# Side-chain swaps in a minibinder against a DAC domain-containing protein

The target is a DAC domain-containing protein from Gammaproteobacteria.

Target sequence: MTPPERLRNLLLKVRDSLPNEEFCGVGVVVSRDIQLLPIASLCTDASLPAQQDLVEQIAECSLRSRSCHDGFQILSDKWQLIQRNQYFAPFPPADFRELIGSVNVGSRHMAARFGSLIESVVCTGLLSERDGVIVFEGGQPLD

Starting binder: MTEREWEVYMALVPFVAMLMRESPPEHPDEPIVAWIDKKTSEAVAIVRYKGKLYEIRMKIIGN

Modelled complex:
Amino acid sequence: MTPPERLRNLLLKVRDSLPNEEFCGVGVVVSRDIQLLPIASLCTDASLPAQQDLVEQIAECSLRSRSCHDGFQILSDKWQLIQRNQYFAPFPPADFRELIGSVNVGSRHMAARFGSLIESVVCTGLLSERDGVIVFEGGQPLD
Amino acid sequence: MTEREWEVYMALVPFVAMLMRESPPEHPDEPIVAWIDKKTSEAVAIVRYKGKLYEIRMKIIGN
């Protein structure tokens, strides 16, 4: 199973575990090295969830009722949650300014796609109620 | 992107996160974007803060 296929399956399991009324979206970055990632915490308390199961951890970070529920969850290449709820700001391609007013997708979609171009990033993914699961590798969606 | 542009961009990222912590967006897909303005060599972010949409620019002006 390739890393982007594994991420898709992970996000499908997360979708199945989330109560509909609590769900406000999930972003995930899988990275070999977080030292140079353009991330910063959206949580005042960035403590990782106590759950041992990765699906449960990601779901816990994504509940609307929690004080901190936005941003991207950062996984290592060993598929462990290493940082929660990060503002993820990958550098956009040169034509980004032309896209701001005309793009039909939200800022998380652009961050996931552009973020998958970063050398240390293995793949990225989104789970949204409206659009389901979308996974990117090398700037391209998984077929 | 030049090394100096990358430096100012990486300095801007945590300030945007701080604004988002204090004033969380109403919708997770609201247009919060960051880039480098190649004409001015500024790091730029569009952020919603306390109901208004702001354009924030950061530039290195010294050592």
């Amino acid at each position: 199973m390739t890393p982007p296929e594994r991420l898709r399956n992970l996000l499908l399991k997360v979708r199945d575990s989330l109560p509909n009324e609590e769900f406000c979206g999930v972003g995930v970055v899988v990275s070999r090295d977080i030292q140079l990632l353009p991330i910063a915490s959206l949580c005042t308390d960035a403590s990782l969830p106590a759950q041992q199961d990765l699906v449960e951890q990601i779901a816990e970070c994504s509940l609307r009722s929690r004080s901190c529920h936005d941003g991207f969850q950062i996984l290592s290449d060993k598929w462990q949650l290493i940082q929660r709820n990060q503002y993820f700001a990958p550098f956009p391609p040169a034509d980004f300014r032309e896209l701001i007013g005309s793009v039909n997708v939200g800022s998380r979609h652009m961050a996931a796609r552009f973020g998958s171009l970063i050398e240390s990033v293995v793949c990225t993914g989104l789970l949204s109620e409206r659009d389901g699961v979308i996974v990117f590798e090398g700037g391209q969606p998984l077929d | 992107m030049t090394e100096r542009e990358w430096e100012v961009y990486m300095a801007l990222v945590p300030f945007v996160a701080m604004l988002m912590r204090e004033s969380p967006p109403e919708h997770p897909d609201e247009p919060i974007v960051a880039w480098i303005d190649k004409k001015t060599s500024e790091a730029v972010a569009i952020v919603r803060y306390k109901g208004k949409l702001y354009e924030i620019r950061m530039k290195i002006i010294g050592n």

All structures and effects on binding here are computed rather than measured, so they may be mistaken.

## Mutant 1

With the starting binder as the baseline, what does A17S do in its first helix?

Prediction: Predicted affinity is much lower. Binder A17 rests against target A40 and Y87, whereas the serine mutant cannot be placed reliably. A hydroxyl may be costly to bury in this snug, nonpolar spot.

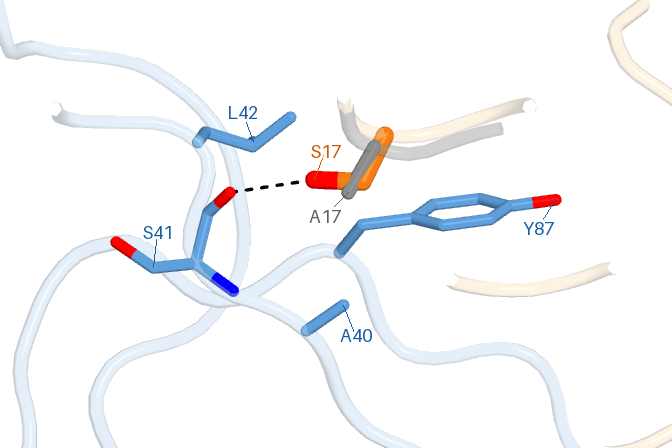
A17S beside target A40, L42 and Y87, with the old side chain gray, the new one orange and target residues blue. Each close-up shows one of several predicted models, with close polar atoms joined by dashes; the description keeps to bonds found in a majority of the models.

## Mutant 2

How does the binder fare with P28R, D29N and I36L?

Prediction: It is predicted to bind worse. Binder R28 gains a salt bridge to target D70 and a hydrogen bond to the target L42 backbone, while L36 keeps the contact with target F91. However, the binder loop releases target G106 and R108, and binder E30, I32 and W35 lose target S107, Y87 and R97, respectively. These losses may outweigh the gains.

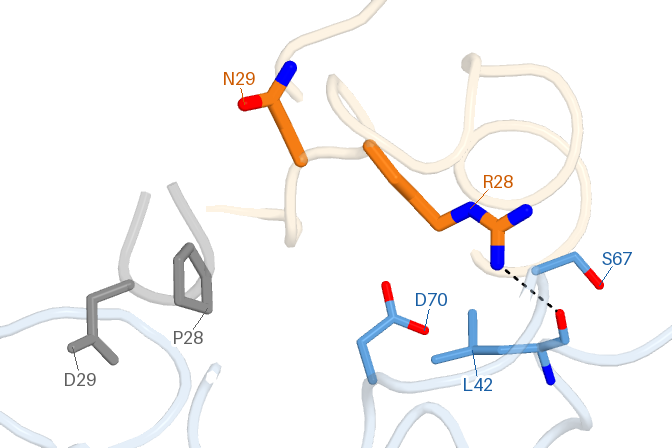
P28R and D29N near target L42, S67 and D70, with the old binder laid onto the new pose.

## Mutant 3

What follows from combining W6R, M18S and W35Y?

Prediction: Predicted binding is stronger, and this becomes the baseline. Neither R6 nor S18 has a lasting target contact, and polar side chains may suit these sites. Binder W35 touched target P92, F96 and R97, while Y35 keeps only P92. Binder R57 also no longer sits near the like-charged target R97, which might help. No single swap can take the credit.

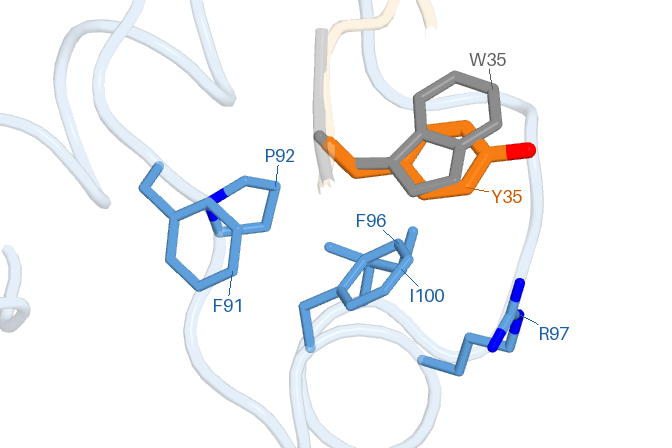
W35Y among target P92, F96 and R97.

## Mutant 4

What happens with M20G, P28K and E30R?

Prediction: Predicted affinity is far lower, and no dependable complex emerges. Glycine removes the side chain that covered target L42 and Y87 and tends to loosen helices. The other swaps add positive charge where the binder met target S107 and R108. Any of these could contribute.

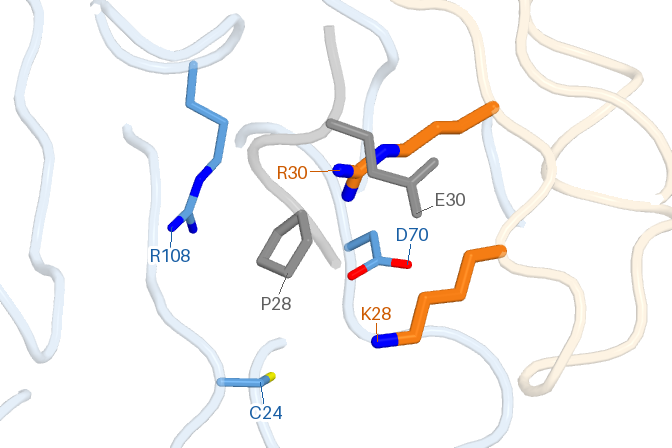
P28K and E30R laid onto the earlier pose, with target C24, D70 and R108.

## Mutant 5

How do V16W, A17I and R21I affect binding?

Prediction: The mutant is predicted to bind much worse, and its placement is uncertain. In the baseline, binder V16 and A17 meet target Y87, and R21 hydrogen-bonds to the target S41 backbone. The added bulk may crowd Y87, and isoleucine's side chain cannot donate that bond.

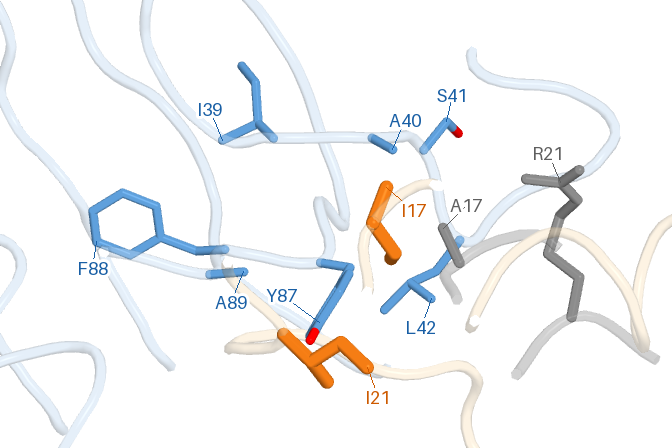
R21I and A17I laid onto the earlier pose, near target A40, S41, L42 and Y87.

## Mutant 6

What does the charge reversal E3K do?

Prediction: Predicted affinity is about the same, so the baseline stays. Neither side chain engages the target from this end of the helix, which probably explains the indifference.

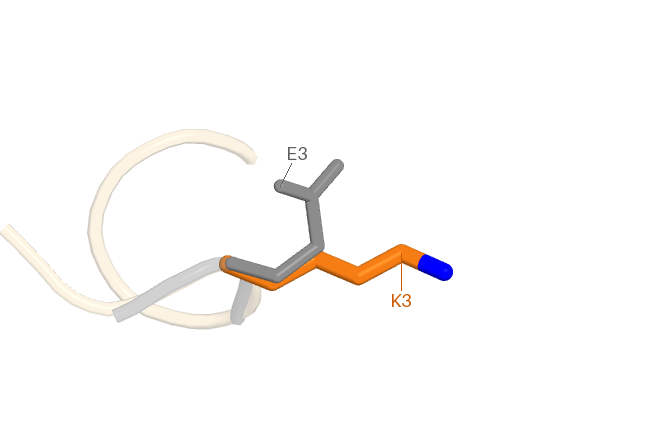
E3K, with no target residue close enough to draw.

## Mutant 7

What comes of K59R in a binder loop?

Prediction: Predicted binding is essentially unchanged, and the swap is not kept. The positive charge remains, and neither residue has a regular partner on the target.

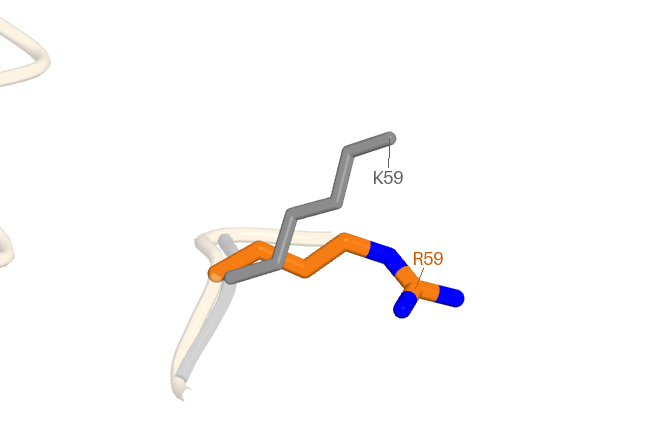
K59R, with no target residue within drawing range.

## Mutant 8

How does the binder respond to R21Y?

Prediction: Predicted binding is much weaker, with no clear docking arrangement. Binder R21 lies along target L42 and C43 and hydrogen-bonds to the S41 backbone. A rigid ring probably cannot reproduce arginine's flexible reach and polar tip.

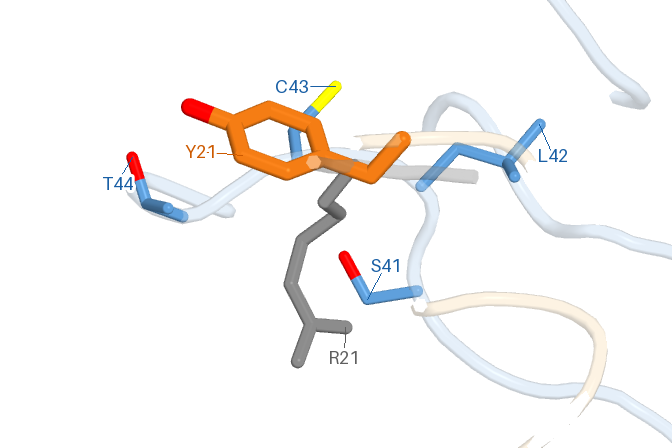
R21Y beside target S41, L42, C43 and T44.

## Mutant 9

What is the effect of E30R alone?

Prediction: Predicted affinity is lower. Binder E30, in the first strand, makes a backbone hydrogen bond to target S107, which R30 only grazes. Arginine has the same backbone groups, so the side chain presumably acts by shifting the strand.

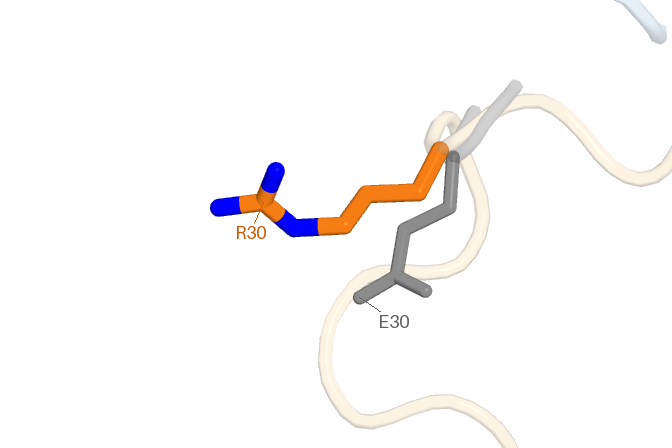
E30R, shown without target residues because none is near enough.

## Mutant 10

What do M1F, M20V and P28H do together?

Prediction: This mutant is predicted to bind far worse and finds no convincing position. The original residues touched target F91 (M1), L42 and Y87 (M20), and R108 (P28). Valine is shorter than methionine and less suited to a helix, making M20V plausible as a cause, though it is not isolated.

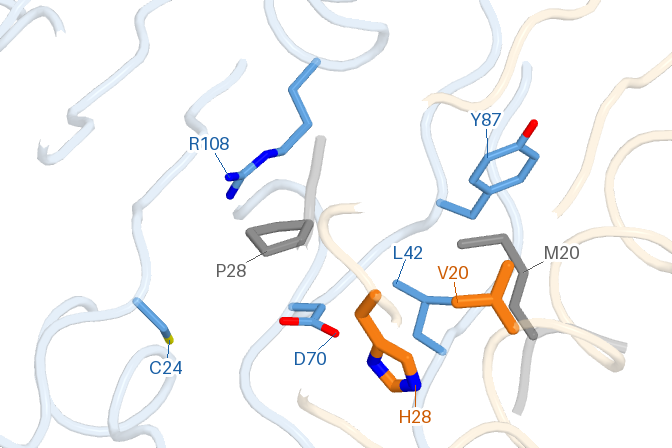
M20V and P28H with target L42, Y87 and R108.

## Mutant 11

How does the set R21Q, P28D and E30T compare with the baseline?

Prediction: Predicted binding is weaker. Binder Q21 keeps the bond to target S41 and the contact with L42, but loses C43. Binder D28 takes over the salt bridge to target R108 from D29, so the bridge merely moves. Binder T30 loses the backbone bond to target S107, as R30 did in mutant 9, which may account for part of the decline.

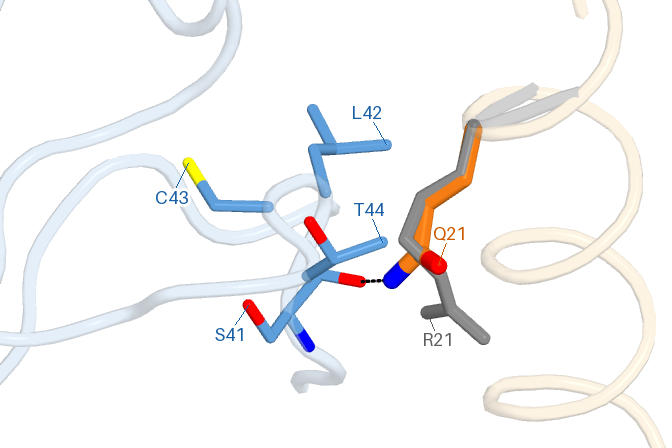
R21Q next to target S41, L42 and C43.

## Mutant 12

What happens when the binder loop carries D29K?

Prediction: Predicted affinity is much lower. Binder D29 touched target G106 and paired with R108. Those contacts disappear, as does that of binder P28 with R108, and K29 ends up near target R130. Repulsion from this arginine-bearing surface is a likely contributor.

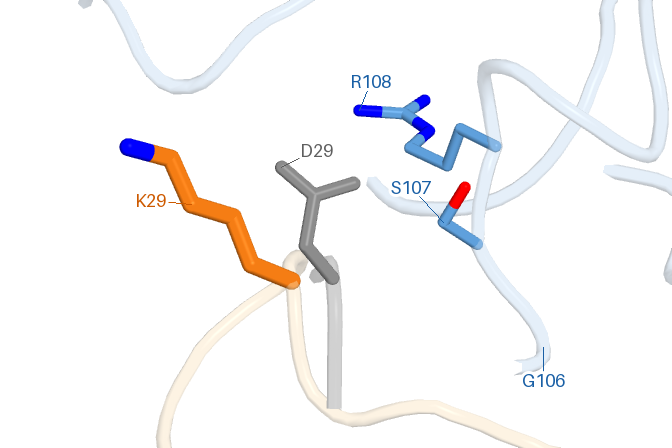
D29K with target G106, S107 and R108.

## Mutant 13

What does V16Y do in the binder helix?

Prediction: Far weaker binding is predicted, and the model cannot settle on a complex. Binder V16 sits against target Y87. A large ring may not fit there, a reading consistent with the tryptophan in mutant 5.

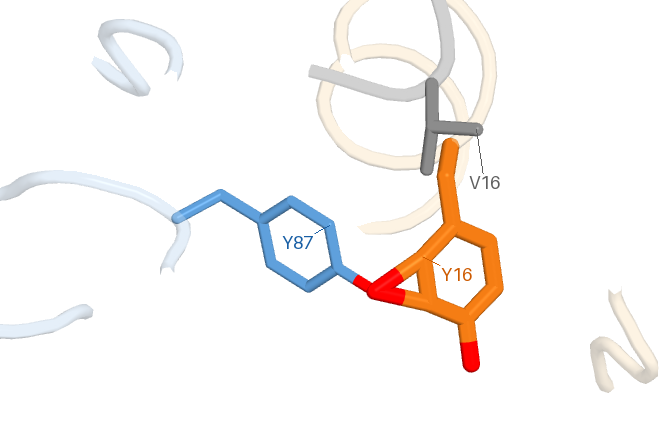
V16Y beside target Y87.

## Mutant 14

How do M20V, R21L and A34Y fare?

Prediction: The mutant is predicted to bind much worse, with no trustworthy placement. The swaps shorten the side chain on target L42 and Y87, remove the donor to target S41, and add a ring where binder A34 just brushed target Y87 and P92. Their effects cannot be separated.

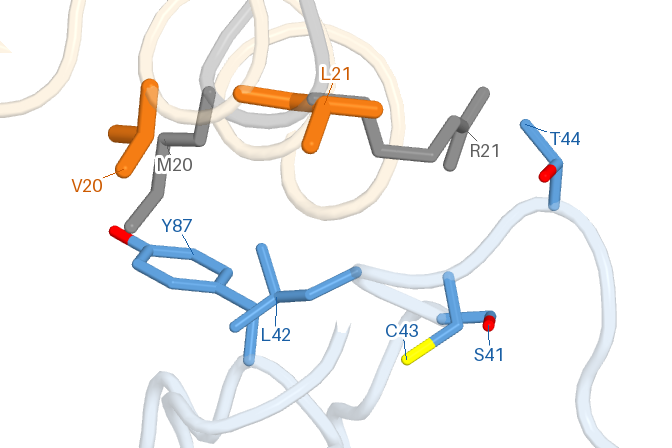
R21L and M20V near target S41, L42, C43 and Y87.

## Mutant 15

What results from P24S, H27D and Y35W?

Prediction: Predicted affinity is far lower. Binder W35 regains target F96 and R97, while positions 24 and 27 hold no lasting contact before or after. Binder P28 loses target R108, perhaps through a change in loop shape. The contacts do not explain so large a drop, and tryptophan alone cannot be blamed.

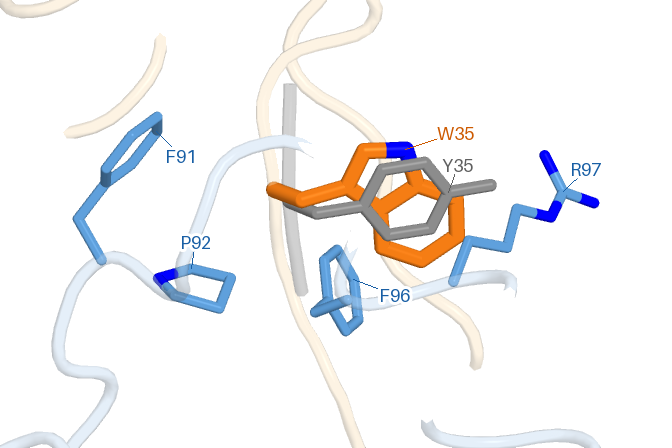
Y35W among target F91, P92, F96 and R97.

## Mutant 16

What do three lysines, Y9K, R21K and P28K, do?

Prediction: Predicted binding is far weaker, and the bound arrangement is unresolved. Binder Y9 lay against target A89 and F91 and hydrogen-bonded to the A89 and P90 backbone, a dual role lysine is unlikely to fill. Changing binder R21, at target S41, and P28, at target R108, may add to the cost.

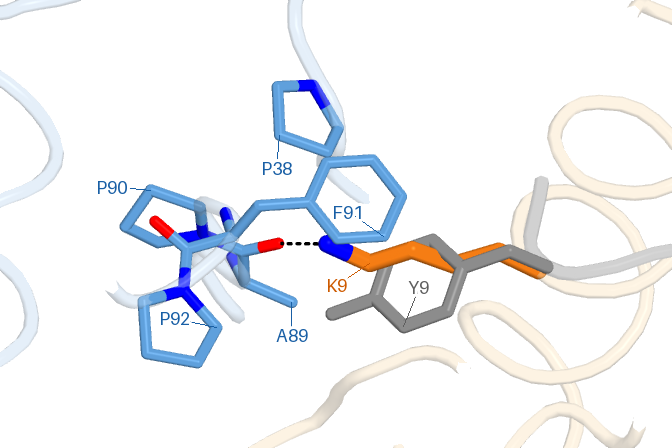
Y9K near target P38, A89, P90 and F91.

## Mutant 17

How does the binder do with M10V, R21F and Y35V?

Prediction: It is predicted to bind much worse and cannot be docked with confidence. The valines shorten side chains that reached target P38 and P92, and phenylalanine offers no side-chain donor for target S41. Judging by R21Y, the ring at position 21 might be enough to cause this.

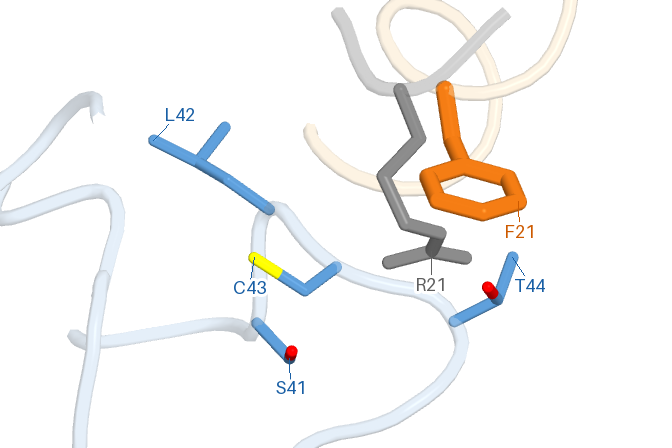
R21F beside target S41, L42, C43 and T44.

## Mutant 18

What happens when the binder loop carries D29V?

Prediction: Predicted affinity is much higher, and this becomes the baseline. Binder V29 gives up target G106 and the R108 salt bridge and has no steady partner, but its neighbours rearrange. Binder P31 takes over the backbone bond to target S107 from E30, and the contact with target Y87 from I32. Binder V33 gains target I100, while P28 leaves target R108. Valine, which favors extended backbones, may help the adjoining strand settle into a better position.

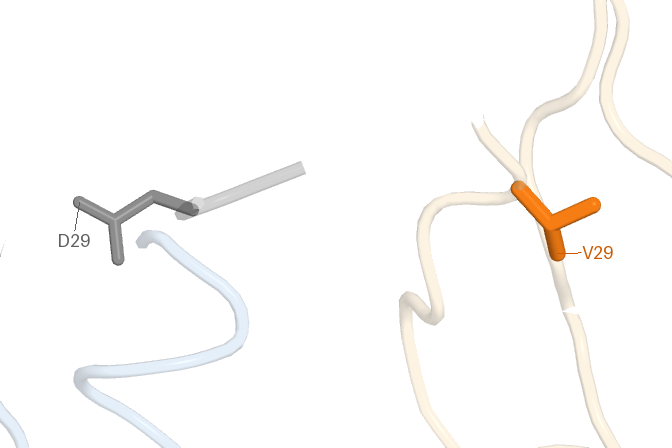
D29V with the old binder laid onto the new pose and no target residue close enough to draw.

## Mutant 19

What is the effect of P31A, K38E and K39E?

Prediction: Predicted binding is about level, so the baseline stands. Binder A31 preserves both the contact with target Y87 and the backbone bond to S107, suggesting that proline's ring is dispensable. Loop positions 38 and 39 make no persistent target contact with either charge.

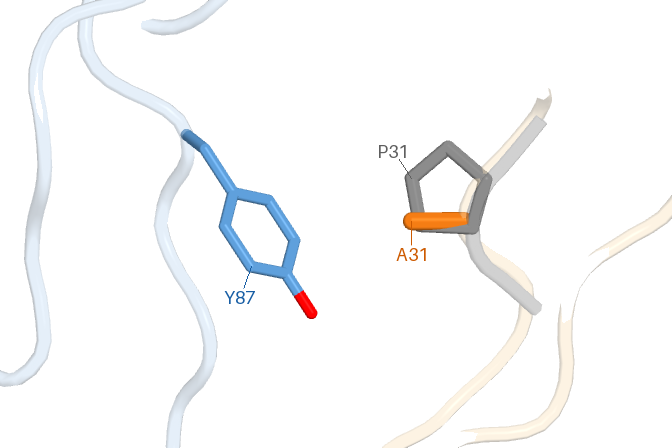
P31A beside target Y87.

## The resulting design

The best design is mutant 18, which carries W6R, M18S, D29V and W35Y and is predicted to bind far better than the starting binder.

Final sequence: MTEREREVYMALVPFVASLMRESPPEHPVEPIVAYIDKKTSEAVAIVRYKGKLYEIRMKIIGN

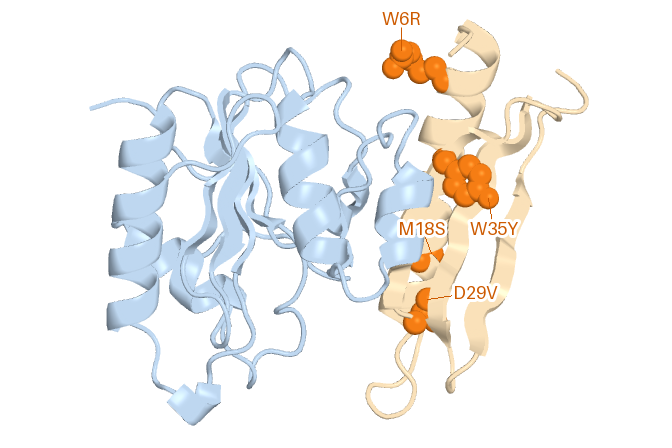
The whole final complex, with the target pale blue, the binder pale orange and side chains that differ from the start as orange spheres.

## What this target wants from a binder

The predictions favor a helix fitted closely to target P38 through C43 and Y87. Binder M10, V13, V16, A17 and M20 supply its nonpolar face, with a compact side chain preferred at 16 and alanine over serine at 17. On either side, binder Y9 and R21 combine packing with hydrogen bonds to the target backbone at A89 and S41. Single swaps support the choices at 16, 17 and 21, while the others rest on contacts or combined swaps.

They also favor a strand that keeps a backbone bond to target S107, made from binder position 31 by either proline or alanine. In the confidently modelled final complex, nonpolar binder V33 covers target P92, F96 and I100, and binder M1 and I36 meet target F91. Binder Y35 lies against target P92, F96 and R97 and hydrogen-bonds to R97.

The predictions disfavor aromatic rings at binder positions 16 and 21, and positive charge at 29 and 30. The salt bridge to target R108 need not be preserved, since valine at 29 gives much higher predicted affinity without it. Swaps among charged residues at binder positions 3, 38, 39 and 59 make little predicted difference.